# Substitutions in a minibinder against pyridoxamine 5-phosphate oxidase

Target, pyridoxamine 5-phosphate oxidase from Luteipulveratus: MAFLRAINVGGHTVTMARLRELVGELGYADVATFIASGNLIVTTDRTPRQVEKDVASGLEKALGYAVETYVRTPVELSAIGEAEPFGTVEDGHKVQVGFLTAALKADAARAVEDLSNDYDTLRVDGREIYWHTRGGVSGSLIKPAVFARTLTVPTTMRNVNTIRRLVAKYPPG

Starting binder: GPVLTPDEQIEARELVMFGDLNKAMAIKDPKERFEAVKKVIKDWDNKDFDYGFVIDTFLDLLKAQ

Backbone model:
């Protein structure tokens, strides 16, 4: 599965039908999209890293702008959806998952986790950032400038519920 | 019209959210644009809807400052 960063934002528009067509032209089989937020599903023997490079390069060539691409296997997504790094989450609390192309160095990961406060809790595990908030990102107590200089690499965010729905529709196996 | 599946219903709502975000991003003044994007996040938090890619846009605006 590939998660595309900000595909339909900033004056950039691509239909999900066009997106499926472009990825199919790259040679991928069984191309599907899940909702409109740039979640691609493909069948391939290629590695996640190869798919990330192919899709990012192919979409940039076809669309004329950079599209950061983050690939996870169904097994990886299942593990991400089941991780529960915050345990059972109370009603009204929200969990976002930030995908990375590579794991953060230990000091960078620690710096991101140190942004945590009474409202926001951040955990870094592997190539994922987990962000728990007591009422959604709009209430975050993290100063935006501090966030930006702490996490200096690109990420793309999805609600954990979206990931769980994806895994339910496209399970490992 | 045709009955939408649960995923199609979510997709329809996402398209509204994309419209809100693109309207905010069309604001020329950087300060007003930033505040408008924050409002989009708040409005869609209040709707209990997945807006992860709006967060991506918000973080990009911060890096541009």
């Amino acid at each position: 599965m590939a998660f595309l960063r900000a595909i339909n934002v900033g004056g950039h528009t691509v239909t999900m039908a066009r997106l499926r067509e472009l990825v199919g032209e790259l040679g991928y089989a069984d191309v599907a999209t899940f909702i409109a937020s740039g979640n691609l599903i493909v069948t391939t023997d290629r590695t996640p890293r190869q798919v990330e490079k192919d899709v990012a390069s192919g979409l940039e060539k076809a669309l004329g702008y950079a599209v950061e691409t983050y690939v996870r296997t169904p097994v990886e997504l299942s593990a991400i959806g089941e991780a529960e790094p915050f345990g059972t989450v109370e009603d009204g609390h929200k969990v976002q998952v930030g995908f990375l192309t590579a794991a953060l160095k230990a000091d960078a990961a620690r710096a991101v986790e140190d942004l945590s406060n009474d409202y926001d809790t951040l955990r870094v595990d592997g190539r994922e950032i987990y962000w728990h908030t007591r009422g959604g990102v709009s209430g975050s107590l993290i100063k935006p400038a501090v966030f930006a200089r702490t996490l200096t690499v690109p990420t793309t965010m999805r609600n954990v519920n979206t990931i769980r729905r994806l895994v339910a529709k496209y399970p490992p196996g | 019209g045709p009955v939408l599946t649960p995923d199609e219903q979510i997709e329809a709502r996402e398209l509204v959210m994309f419209g809100d975000l693109n309207k905010a991003m069309a604001i020329k003044d950087p300060k007003e644009r930033f505040e408008a994007v924050k409002k989009v996040i708040k409005d869609w938090d209040n709707k209990d809807f997945d807006y992860g890619f709006v967060i991506d846009t918000f973080l990009d605006l911060l890096k541009a400052q």

All structures and binding outcomes here are computed, not measured.

## Variant 1

Say whether predicted binding rises with leucine in place of both Glu11 and Tyr51 and aspartate in place of Phe58 in the binder.

Result: It doesn't; it falls, so the starting design remains the baseline. Originally, Glu11 rests against target Ile35 and Ala36, Tyr51 hydrogen-bonds to target Val137's backbone, and Phe58 meets target Pro144. The variant cannot be placed reliably, so contacts cannot explain the loss.

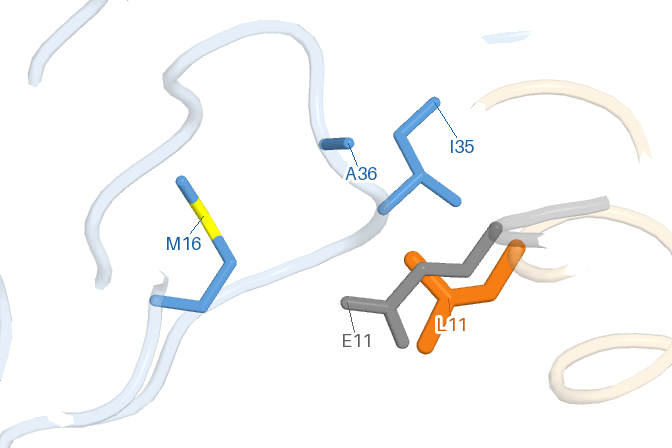
Leucine (orange) in place of Glu11 (gray), with target Ile35 and Ala36 (blue). The close-ups each come from a single predicted structure, whose polar contacts are dashed; the text follows the consensus of the predictions, so the two can differ.

## Variant 2

Verdict on histidine in place of Lys38?

Result: Predicted neutral, and not kept. This second-helix lysine has no lasting target contact, and histidine only grazes target Ser138.

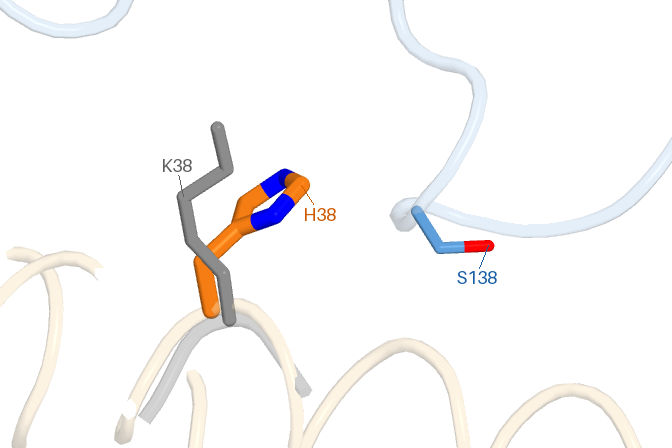
Histidine in place of Lys38, with target Ser138.

## Variant 3

With aspartate in place of Gly52 and alanine in place of Leu62, is predicted binding stronger or weaker?

Result: Stronger, making this the baseline. Where glycine only brushes the target, Asp52 hydrogen-bonds to target Ser37, Thr162 and the Asn159 backbone. Further along the third helix, Ala62 keeps contact with target Pro144 and adds Ala145. Either substitution could be responsible.

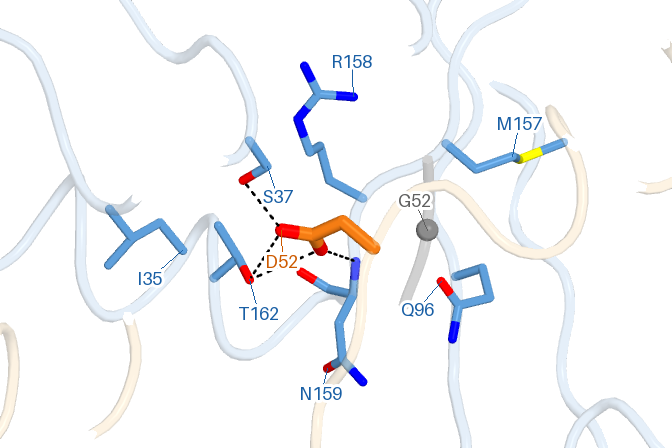
Aspartate in place of Gly52, with target Ser37, Asn159 and Thr162.

## Variant 4

Say whether glutamine in place of Phe53 raises predicted binding.

Result: It does, and Gln53 joins the baseline. Phenylalanine lies against the target loops carrying Ala6, Ile7 and Ser37, whereas glutamine hydrogen-bonds to those residues' backbones. Its amide probably satisfies polar groups that a hydrocarbon ring can only cover.

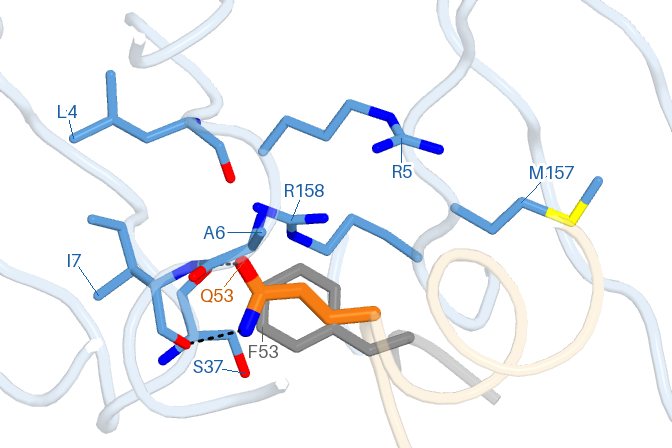
Glutamine in place of Phe53, with target Ala6, Ile7 and Ser37.

## Variant 5

Verdict on histidine in place of Lys38, valine in place of Phe49 and glycine in place of Asp52?

Result: Predicted beneficial; all three enter the baseline. His38 now hydrogen-bonds to target Ser138's backbone, and loop residue Val49 grazes target Asn159, while Gly52 gives up aspartate's hydrogen bonds. Histidine alone is neutral on the starting design, and no single substitution can take the credit.

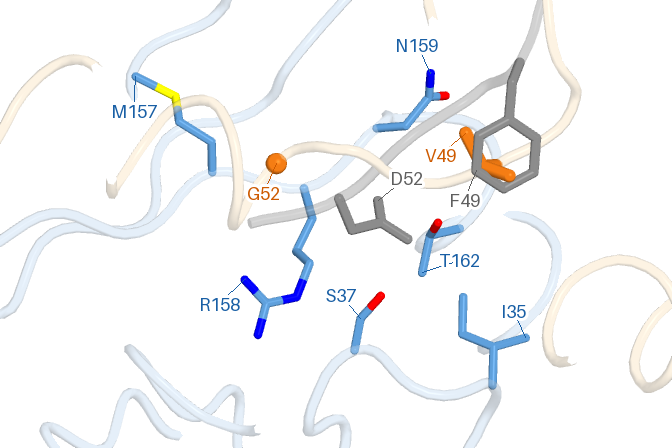
Glycine in place of Asp52 and valine in place of Phe49, with target Arg158 and Asn159.

## Variant 6

With tyrosine in place of Asp45 and serine in place of Gly52, is predicted binding stronger or weaker?

Result: Much weaker, so the baseline stands. Asp45 hydrogen-bonds to the target loop at Val137 and Ser138, whereas tyrosine merely leans on target Gly135. Losing those bonds plausibly outweighs Ser52's new ones to target Gln96 and Asn159, though serine may also cost something.

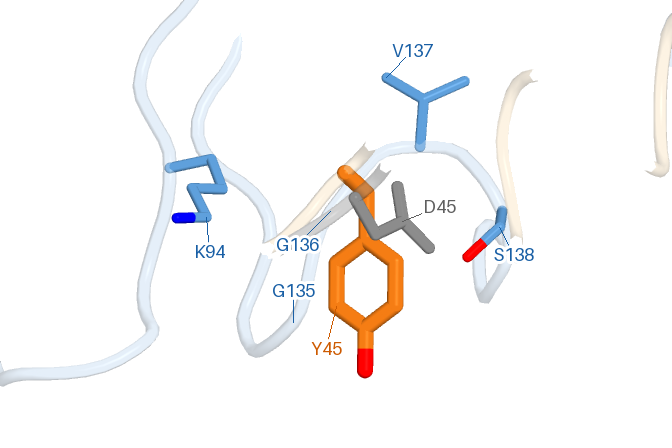
Tyrosine in place of Asp45, with target Gly135, Val137 and Ser138.

## Variant 7

Say whether alanine in place of Glu14 and histidine in place of Asp45 raise predicted binding.

Result: They don't; they lower it and are dropped. Alanine loses the first-helix glutamate's hydrogen bonds to target Ala36 and Ser37, and histidine loses aspartate's to target Val137 and Ser138. Carboxylates probably suit these loops' backbone amides and serine hydroxyls.

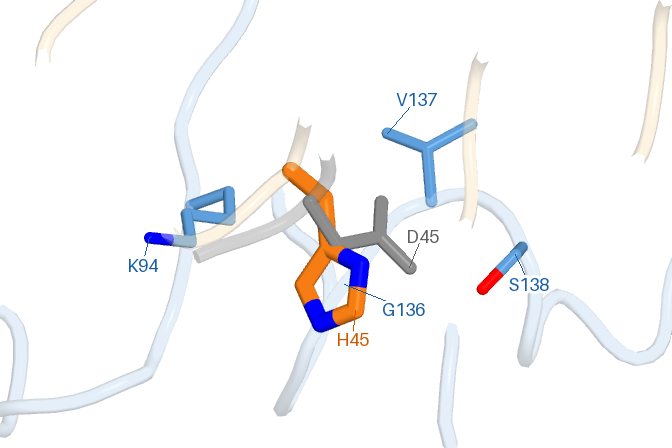
Histidine in place of Asp45, with target Gly136, Val137 and Ser138.

## Variant 8

Verdict on tryptophan in place of Asp7, valine in place of Glu14 and phenylalanine in place of Gly52?

Result: Predicted strongly detrimental; none is kept. Trp7 forfeits a salt bridge to target Lys169, and Val14 loses glutamate's hydrogen bonds. Phe52 sets a ring against target Ser37, Met157 and Arg158, possibly crowding the interface, but the effects cannot be separated.

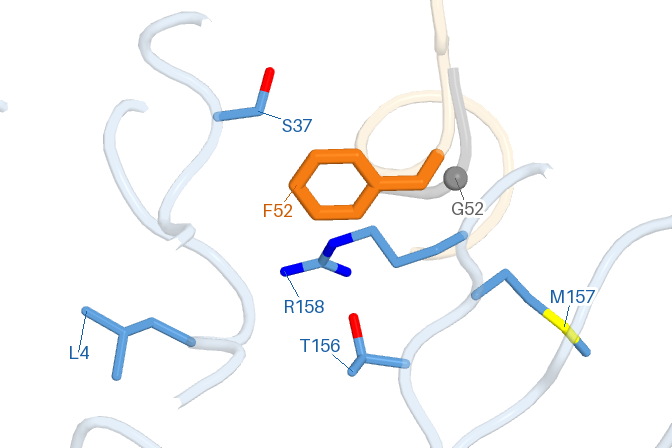
Phenylalanine in place of Gly52, with target Ser37, Met157 and Arg158.

## Variant 9

With tyrosine in place of Asp7 and glutamate in place of Gln53, is predicted binding stronger or weaker?

Result: Neither; it is about level with the baseline, which stays. Tyr7 trades the salt bridge with target Lys169 for contact with target Arg165. Glu53 still hydrogen-bonds to the target's loops, now at Ile7, Asn8 and Gly38, suggesting that they accept different polar partners.

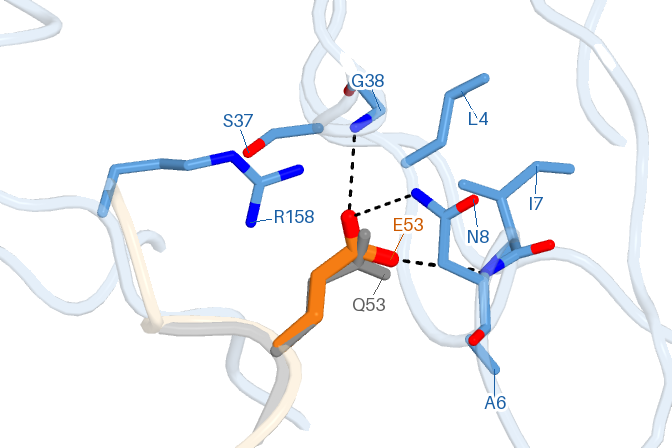
Glutamate in place of Gln53, with target Ile7, Asn8 and Gly38.

## Variant 10

Say whether methionine in place of Glu14, valine in place of Asn46 and glutamate in place of Ile55 raise predicted binding.

Result: They don't; they lower it sharply and are dropped. Ile55 nestles against target Gln96, Trp131, Val137 and Met157, and glutamate loses Gln96 and Trp131. A charge on this largely hydrophobic patch is the likeliest cost, although Met14 also loses hydrogen bonds. Position 46 makes little contact either way.

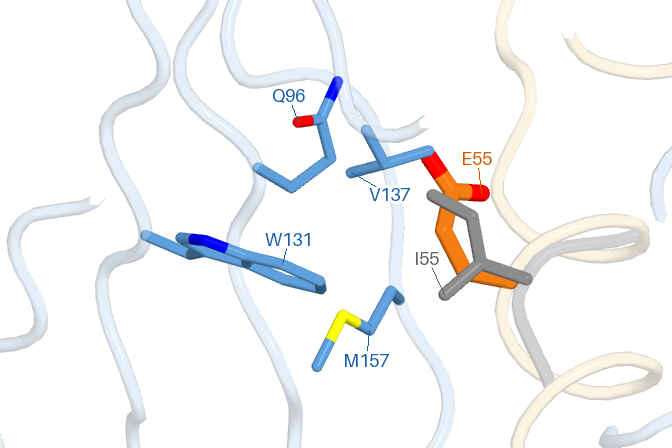
Glutamate in place of Ile55, with target Gln96, Trp131, Val137 and Met157.

## Variant 11

Verdict on tryptophan in place of Asp48?

Result: Predicted detrimental, so Asp48 stays. This loop aspartate forms a salt bridge with target Arg165, while tryptophan finds no lasting partner. The missing charge pair probably explains the decline.

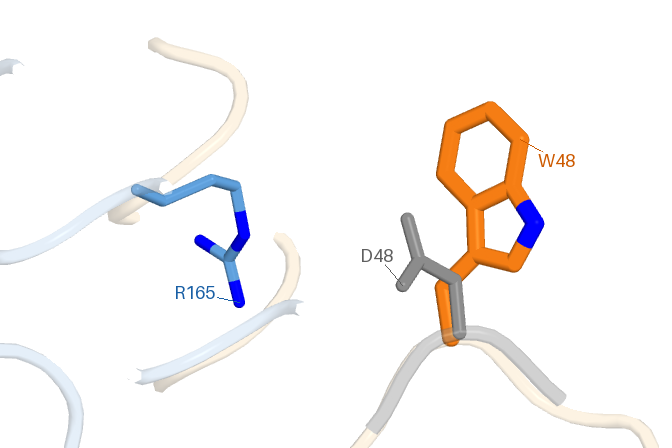
Tryptophan in place of Asp48, with target Arg165.

## Variant 12

With methionine in place of Glu14 and arginine in place of both Leu15 and Lys42, is predicted binding stronger or weaker?

Result: Neither, and the baseline holds. Met14 loses hydrogen bonds but lies against target Ile35 and Ser37, so packing may compensate. Arg15 has less contact with target Ala36 than leucine does, and Arg42 still meets target Ser138.

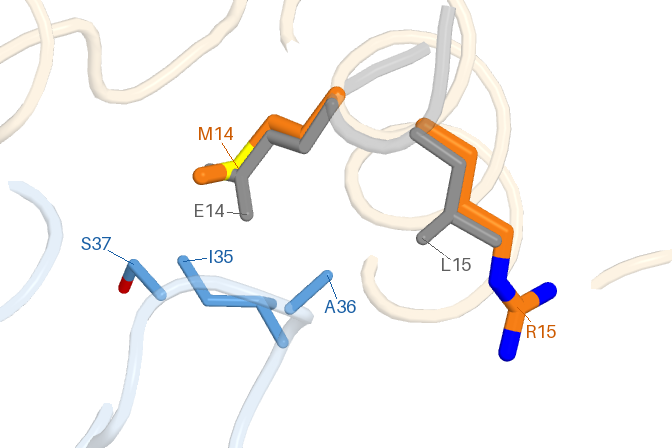
Methionine in place of Glu14 and arginine in place of Leu15, with target Ile35, Ala36 and Ser37.

## Variant 13

Say whether valine in place of Glu11 and glutamine in place of Asp50 raise predicted binding.

Result: They don't; it falls steeply, and neither is kept. Val11 loses contact with target Ala36. In the binder's loop, Gln50 gives up a hydrogen bond to target Thr162 but gains others to target Met157 and Asn159, so the contacts do not readily explain so large a loss.

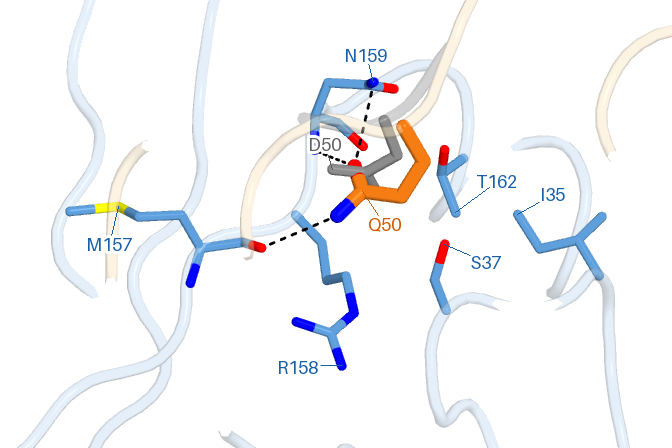
Glutamine in place of Asp50, with target Met157, Asn159 and Thr162.

## Variant 14

Verdict on threonine in place of Leu15 and glutamate in place of Lys42?

Result: Predicted neutral, and not adopted. Thr15 only skims target Ala36, and Glu42 touches target Ser138 as lysine does. Charge at position 42 seems to matter little.

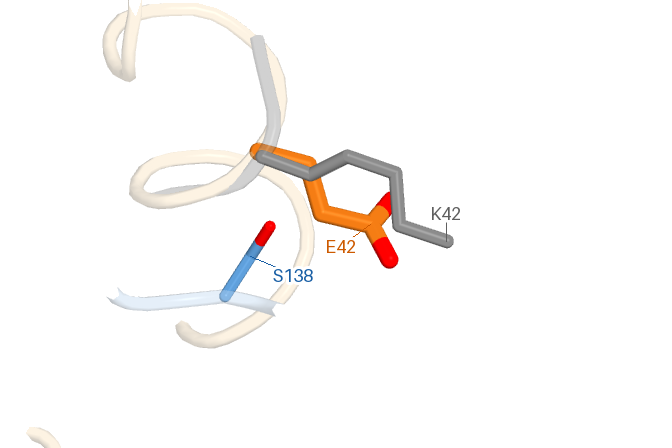
Glutamate in place of Lys42, with target Ser138.

## Variant 15

With alanine in place of Asp50 and leucine in place of Ala62, is predicted binding stronger or weaker?

Result: Much weaker, leaving the baseline unchanged. Ala50 loses aspartate's hydrogen bonds to target Asn159 and Thr162, while either residue at 62 touches target Pro144. This points to Asp50 without isolating it.

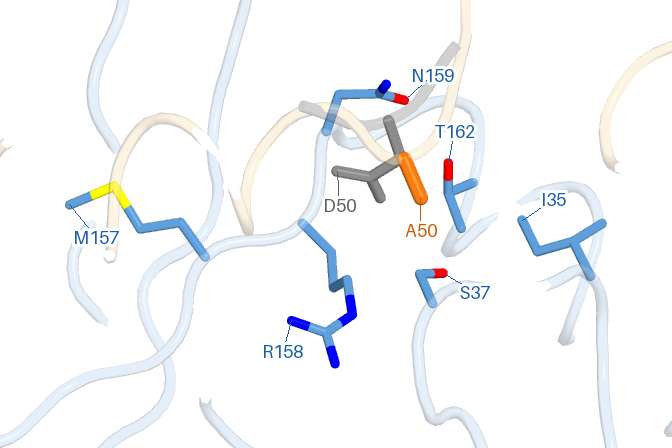
Alanine in place of Asp50, with target Asn159 and Thr162.

## Variant 16

Say whether aspartate in place of Phe34 raises predicted binding.

Result: It doesn't; the prediction is flat, and Phe34 stays. Aspartate loses the ring's contact with target Pro144, which appears dispensable, perhaps because the binder's third helix also covers that proline.

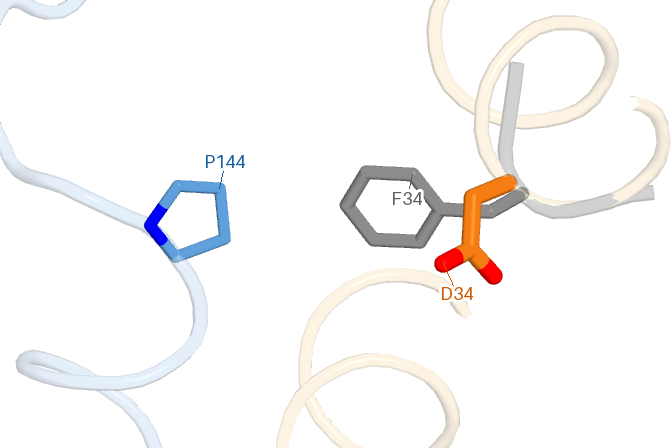
Aspartate in place of Phe34, with target Pro144.

## Variant 17

Verdict on tryptophan in place of Gly52?

Result: Predicted strongly detrimental, so glycine stays. Tryptophan presses against target Ser37, Met157 and Arg158, while binder His38 loses its bond to target Ser138 and binder Ile55 leaves target Trp131. The large ring probably wedges the surfaces out of alignment.

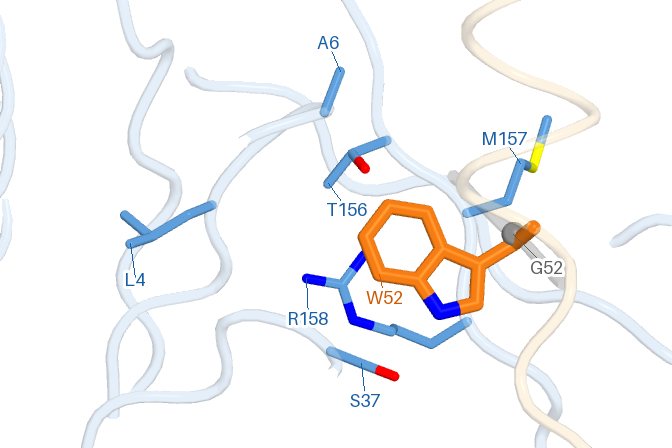
Tryptophan in place of Gly52, with target Ser37, Met157 and Arg158.

## Variant 18

With asparagine in place of Gln53, is predicted binding stronger or weaker?

Result: Neither, so Gln53 remains. The shorter amide loses the hydrogen bond to target Ile7 but keeps those to the backbone of target Ala6 and Ser37, which apparently suffice.

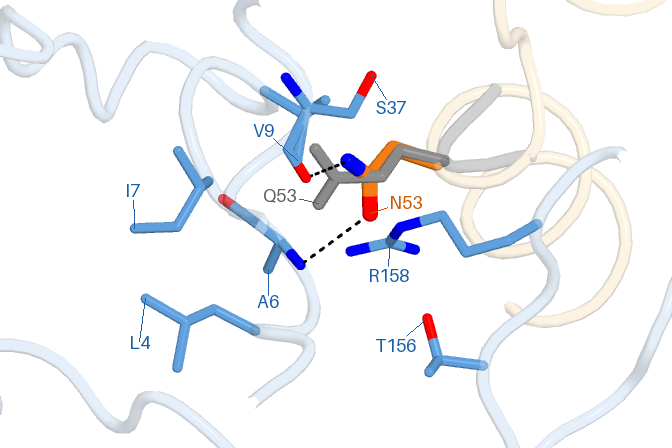
Asparagine in place of Gln53, with target Ala6, Ile7 and Ser37.

## What this target wants

The best design is variant 5, predicted to bind far better than the start, with His38, Val49, Gln53 and Ala62 as its net changes: GPVLTPDEQIEARELVMFGDLNKAMAIKDPKERFEAVHKVIKDWDNKDVDYGQVIDTFLDLAKAQ

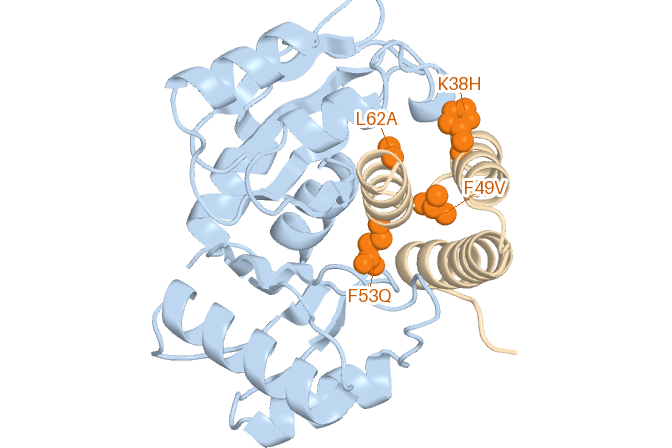
The final complex, target pale blue and binder pale orange, with side chains that differ from the start as orange spheres.

The predictions favor polar binder side chains that hydrogen-bond to the target's backbone. The clearest case is position 53, where glutamine beats phenylalanine and asparagine does about as well as glutamine. They also favor Asp48 opposite target Arg165. Combined substitutions suggest keeping Asp45 at target Val137 and Ser138, Asp50 at target Asn159 and Thr162, and hydrophobic Ile55 against target Trp131 and Met157.

Binder positions 15, 34 and 42 appear tolerant, and position 14 can take methionine as well as glutamate in at least one combination. The predictions argue against bulky rings at 45, 48 and especially 52, a negative charge at 55, and replacing the short carboxylate at 50.